Q: The target is stonustoxin subunit beta: MLVKEDQSRPDHPERFDHQDQVLCREGLTGRCYWEVERSGGVEIGVTYRGITRRGWGDDSRLGGNNKSWRLHCNDKGYTAWYNSSYTSIRLPPPVSTRVGVYVDRPAGSLSFYRVSPGVGGSSDTLTHIHTFWTTFTQEDLLPGFGFYGSGSSASLCGL

The starting nanobody is: EVKLVESGGGLVQPGGSLRLSCAASGFTKPAIFRGWYRQTPGKQRDLVADIDAGGIIYYGDSVKGRFTISRDNTKNTVYLQMNSLKPEDTAVYYCARATGKGLGLEIYWGQGTQVTVSS

A: Every gain, loss or lack of effect described here is a computed estimate, as is every structure; none is measured.

Q: Numbering each chain sequentially, what happens with the binder changes A53S and L105I?

A: Ala53 in CDR2 rests against target Tyr113 and Leu126, and Leu105 in CDR3 against target Arg31. Predicted binding is far weaker, and the variant has no reliable placement. A new hydroxyl or an earlier side-chain branch may disturb the fit, but the two effects cannot be separated.

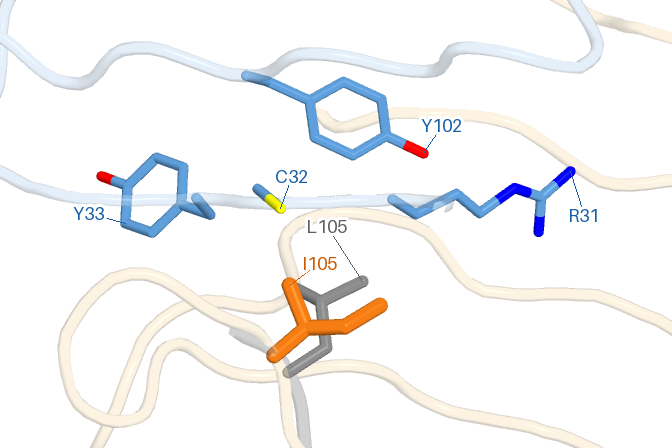
L105I beside target Arg31, Tyr33 and Tyr102, with the old side chain gray, the new one orange and target residues blue. Each close-up shows one of several predicted models, with close polar atoms joined by dashes; some don't hold up in repeat predictions, and the text doesn't count them.

Q: What about K29N with G104I?

A: Lys29 in CDR1 only grazes target Ser123, and Gly104 in CDR3 brushes target Cys32 and Tyr33. The pair brings a large predicted loss, with no dependable pose. Isoleucine might restrict a backbone shape that glycine allows, though these faint contacts do not explain the result.

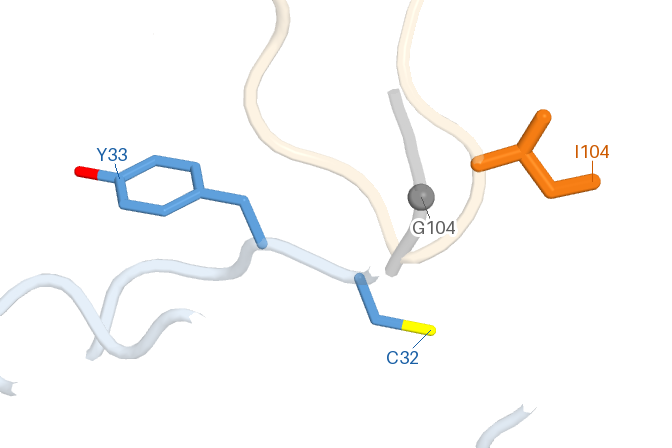
G104I with target Cys32 and Tyr33.

Q: How does I32Y with L105D fare?

A: Ile32 in CDR1 nestles against target Tyr33 and Tyr102, while Leu105 meets target Arg31. This variant is a far poorer predicted binder, and its position is uncertain. Tyrosine may crowd the aromatic patch, and aspartate, despite its opposite charge to arginine, may not replace leucine's nonpolar contact.

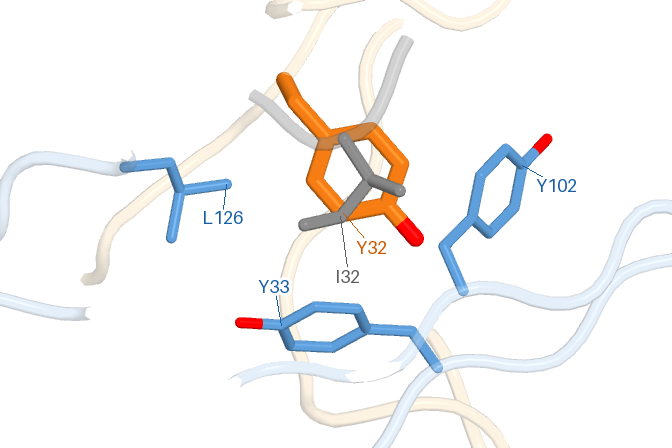
I32Y laid onto the earlier design's pose, near target Tyr33, Tyr102 and Leu126.

Q: And P30W with G102Y?

A: Pro30 in CDR1 lies against target Asp124 and Leu126; Gly102 in CDR3 skims target Tyr33, Trp34, Gly158 and Leu159. Together the changes are predicted to be very harmful. No convincing pose emerges, perhaps because the large rings need more room or reshape the loops.

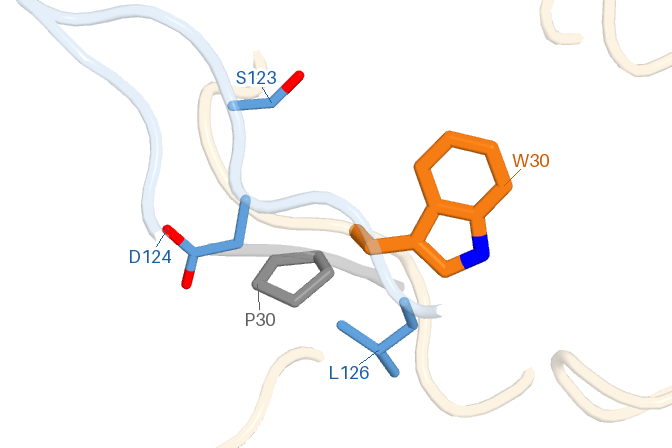
P30W near target Ser123, Asp124 and Leu126.

Q: What do D52L and E106D do?

A: Asp52 in CDR2 lightly touches target Tyr102 and Tyr113, and Glu106 in CDR3 has no lasting contact. Predicted binding is about the same, so the starting design stays. Leu52 settles against target Tyr102, as does binder Phe33, and the backbone hydrogen bond to target Tyr113 passes from Gly54 to Ala53. Binder Asp50 also nears target Asp124's fellow acid Asp104, and that repulsion may offset the added packing.

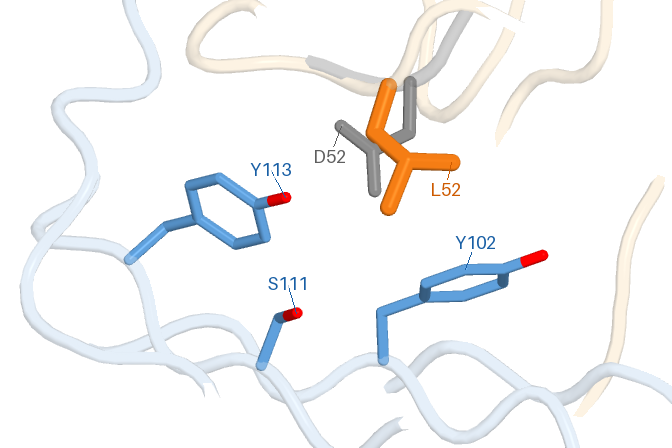
D52L among target Tyr102, Ser111 and Tyr113.

Q: What about K29Y and L105M?

A: These replace the lysine near target Ser123 and the leucine on target Arg31. The predicted loss is large, and the new contacts cannot be trusted. Methionine keeps the position nonpolar, so shape may matter, but the tyrosine could equally be responsible.

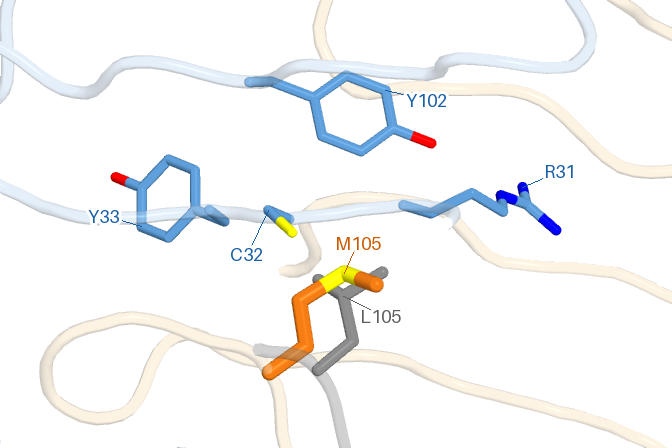
L105M beside target Arg31, Tyr33 and Tyr102.

Q: And K29H with A53Y?

A: Lys29 sits at the edge by target Ser123, while Ala53 touches target Tyr113 and Leu126. Predicted binding is much weaker, without a settled pose. Every variant altering Lys29 has lost ground, but always with a second change, so its own importance is unresolved.

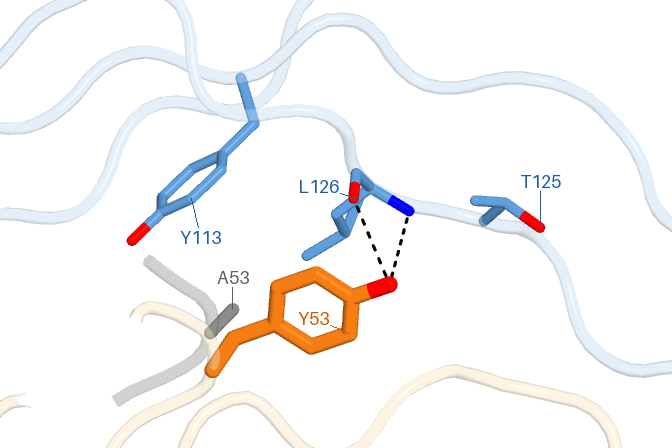
A53Y near target Tyr113, Thr125 and Leu126.

Q: How about G54T with L103V?

A: The backbone of Gly54 in CDR2 hydrogen-bonds to target Tyr113. Leu103 in CDR3 pairs its backbone with that of target Tyr33 and leans on target Trp34. The result is a much poorer predicted binder that cannot be placed reliably. Valine's shorter reach, or branching close to the backbone in either loop, could be the cause.

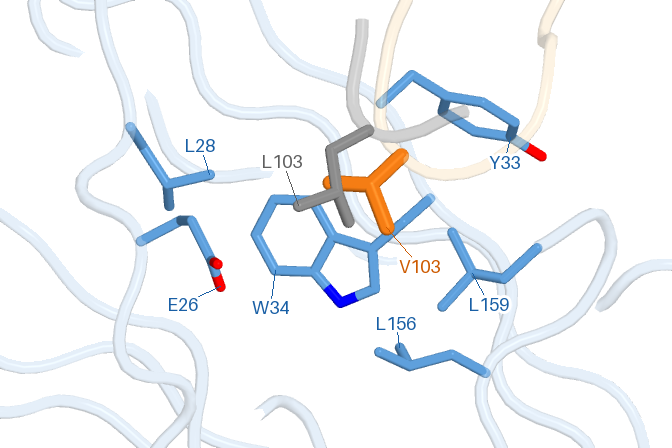
L103V with target Glu26, Leu28, Tyr33 and Trp34.

Q: What comes of P30Y with L105D?

A: Pro30 contacts target Asp124 and Leu126, and Leu105 contacts target Arg31. Replacing both is predicted to be very harmful. There is no trustworthy pose to inspect, but disturbing packing in two loops at once is a plausible reason.

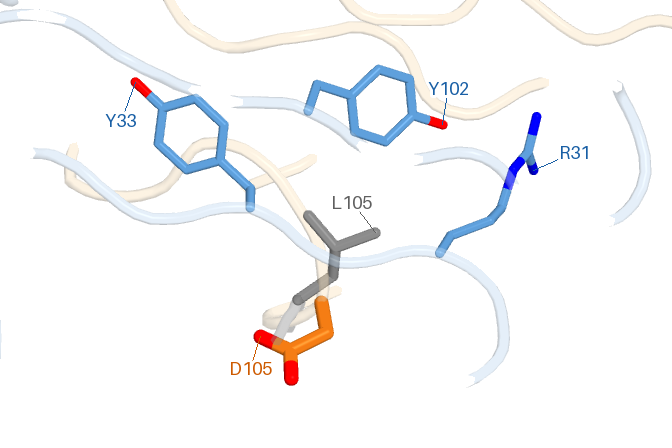
L105D laid onto the earlier design's pose, near target Arg31, Tyr33 and Tyr102.

Q: What about Y58K with I107T?

A: Neither Tyr58 in CDR2 nor Ile107 in CDR3 holds a consistent contact with the target. The modelled interface improves greatly, and this becomes the best design so far. Lys58 forms a salt bridge with target Asp104, although it also approaches the positive target Arg31. Thr107 still makes no stable contact. The salt bridge is the likeliest explanation, but an indirect contribution from I107T cannot be excluded.

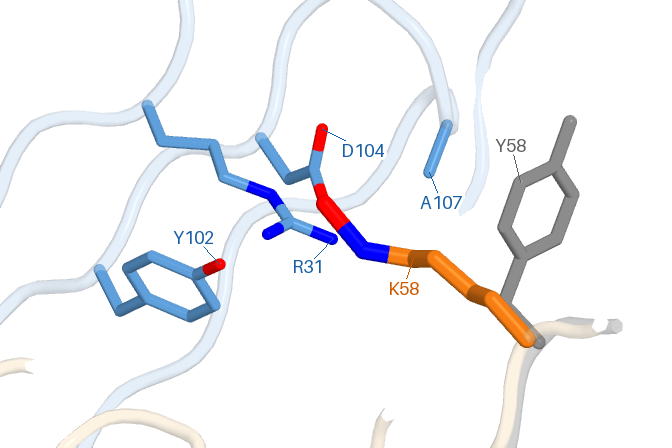
Y58K near target Arg31, Tyr102 and Asp104.

Q: On that design, what do R34M and K58R do?

A: Binder Arg34 in CDR1 has no regular partner, while Lys58 pairs with target Asp104 near target Arg31. There is a predicted gain, and both changes are carried forward. Arg58 loses the salt bridge and lies against target Arg31 despite their shared charge, and binder Asp52 now sits near target Asp104. Arginines can stack their flat ends, and removing Arg34's charge might help indirectly, but the contacts do not clearly explain the gain.

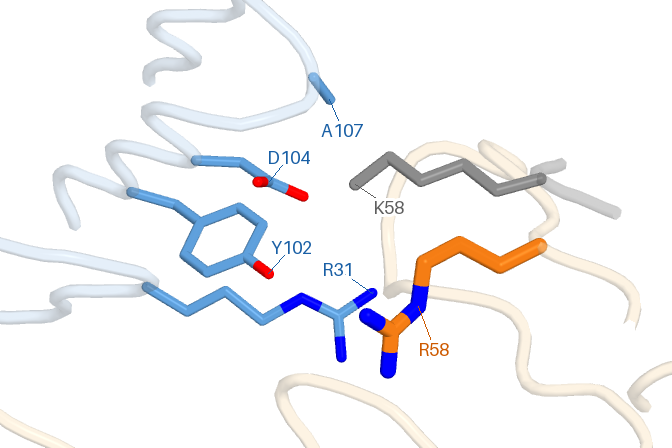
K58R near target Arg31, Tyr102 and Asp104.

Q: How does D50W with D52W compare?

A: In the best design so far, Asp50 in CDR2 forms a salt bridge with target Arg31, and Asp52 touches target Tyr102 near target Asp104. The modelled interface deteriorates sharply. Neither tryptophan finds a lasting contact, Gly54 loses its bond to target Tyr113, and Arg58 leaves target Arg31. New contacts from Ala53 to target Leu126 and from Arg97 to target Ser123 apparently cannot make up for the lost salt bridge and the disturbed CDR2.

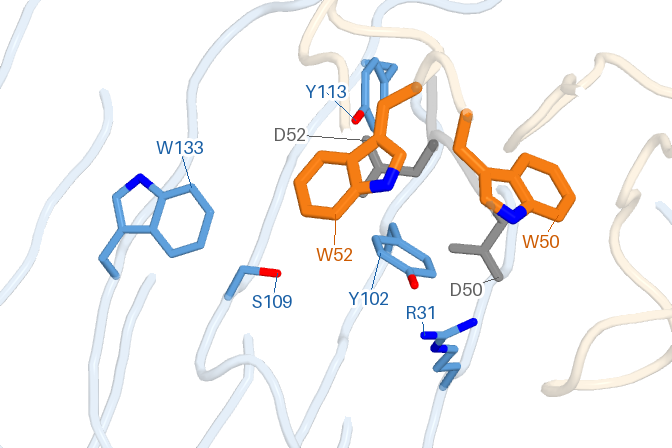
D50W and D52W with target Arg31, Tyr102, Tyr113 and Trp133.

Q: And T28Q with G54H?

A: Both old residues hydrogen-bond through their backbones, Thr28 in CDR1 to target Asp124 and Gly54 to target Tyr113. The pair is predicted to be harmless but no real help, and is not kept. Both bonds survive, probably because they need no particular side chain. His54 also rests on target Tyr113 and His128 and hydrogen-bonds to the latter, so extra contacts need not mean stronger predicted binding.

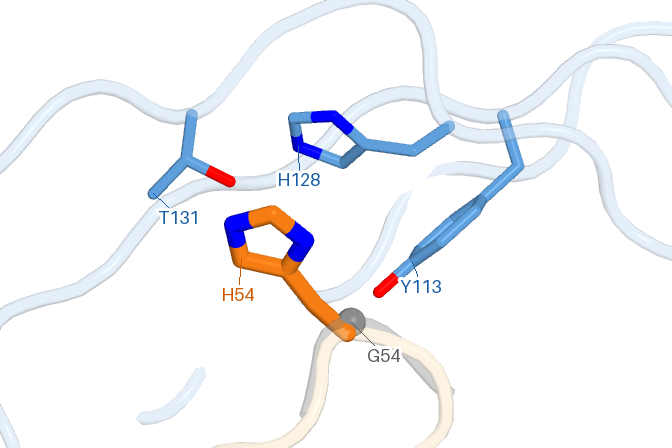
G54H beside target Tyr113, His128 and Thr131.

Q: What happens with P30K and L103D?

A: Pro30 sits on target Asp124 and Leu126. Leu103 now fits among target Glu26, Leu28, Trp34 and Pro143, with its backbone bonded to target Tyr33. Predicted binding is far weaker. Lys30 retains only target Leu126, and Asp103 shifts to target Cys157 and Gly158, losing the backbone bond. A charge probably suits leucine's largely nonpolar site badly, though P30K may share the blame.

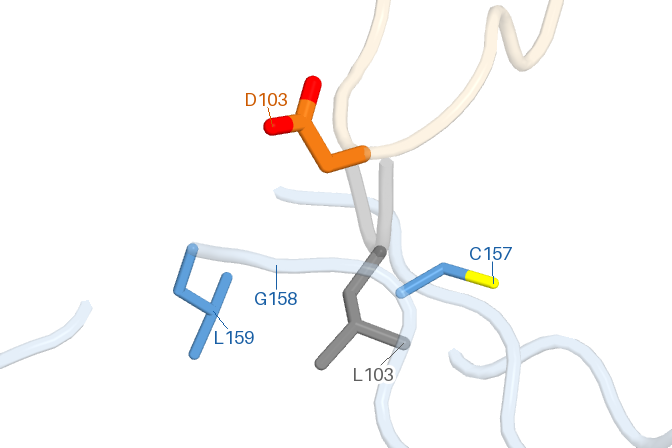
L103D with the old binder laid onto the new pose, near target Cys157, Gly158 and Leu159.

Q: What about G54E with G104I?

A: Gly54 bonds to target Tyr113, and Gly104 lightly brushes target Arg31, Cys32 and Tyr33. This is a far poorer predicted binder. Glu54 trades its bond for ones to target Ser111, His128 and Thr131, while Ile104 hardly engages. Leu103 loses target Leu28 and its backbone bond to target Tyr33, and Arg58 no longer rests on target Arg31. Both variants containing G104I fare badly, suggesting that it distorts CDR3, although neither isolates it.

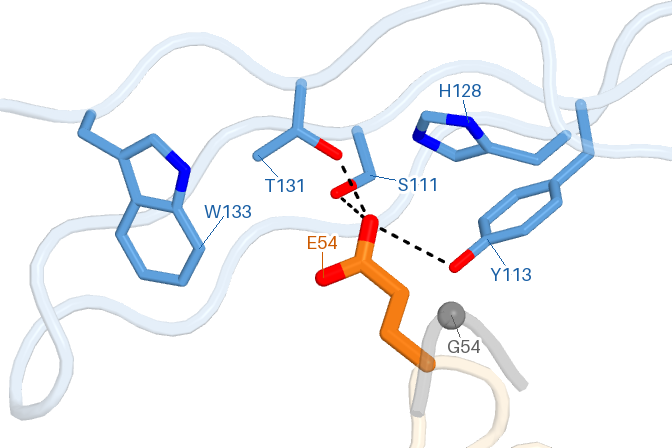
G54E among target Ser111, Tyr113, His128 and Thr131.

Q: And D50Q with A53Y?

A: Asp50 pairs with target Arg31, and Ala53 touches target Tyr113. The changes bring a large predicted loss. Gln50 keeps a hydrogen bond to target Arg31 without the charge pairing, and Tyr53 moves to target Leu126, bonding to its backbone. Packing is also lost between Arg58 and target Arg31, and between Leu103 and target Glu26. The missing charge, the added bulk or both may be responsible.

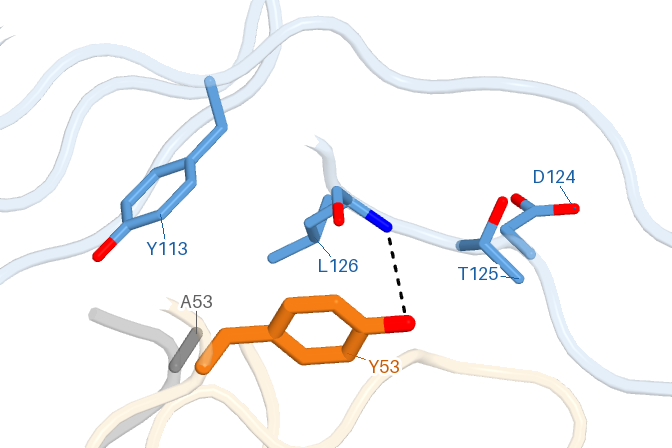
A53Y with target Tyr113, Asp124 and Leu126.

Q: Which design is best overall?

A: It carries R34M, Y58R and I107T, and is a far better predicted binder than the start, with a confidently modelled interface: EVKLVESGGGLVQPGGSLRLSCAASGFTKPAIFMGWYRQTPGKQRDLVADIDAGGIIRYGDSVKGRFTISRDNTKNTVYLQMNSLKPEDTAVYYCARATGKGLGLETYWGQGTQVTVSS

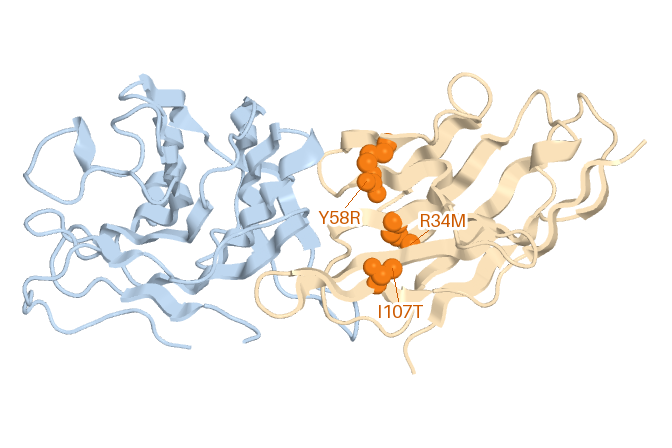
The final complex, with the target pale blue, the binder pale orange and side chains that differ from the start as orange spheres.

Q: What does this target want from a binder?

A: The predictions favor surrounding target Arg31 with an acidic Asp50 and nonpolar Phe33 and Leu105. They also favor a long, positive side chain at binder position 58, near target Arg31 and Asp104, though both gains there come with a second change.

In CDR3, they favor Leu103 in the patch around target Trp34, its backbone paired with target Tyr33 and a flexible Gly104 next to it. In CDR1, compact Pro30 and Ile32 supply packing, while the backbones of Phe27 and Thr28 bond to target Ser123 and Asp124. In CDR2, small Ala53 and the backbone at position 54 meet target Tyr113, and Ile56 covers target Trp133.

Leucine at binder position 52, glutamine at 28 and histidine at 54 appear tolerated. The predictions argue against removing the charge at 50, putting aspartate at 103 or 105, or adding bulk at 30, 32, 53, 102 or 104. Even conservative swaps at 53, 103 and 105 accompany large predicted losses, but all these cautions rest on paired changes.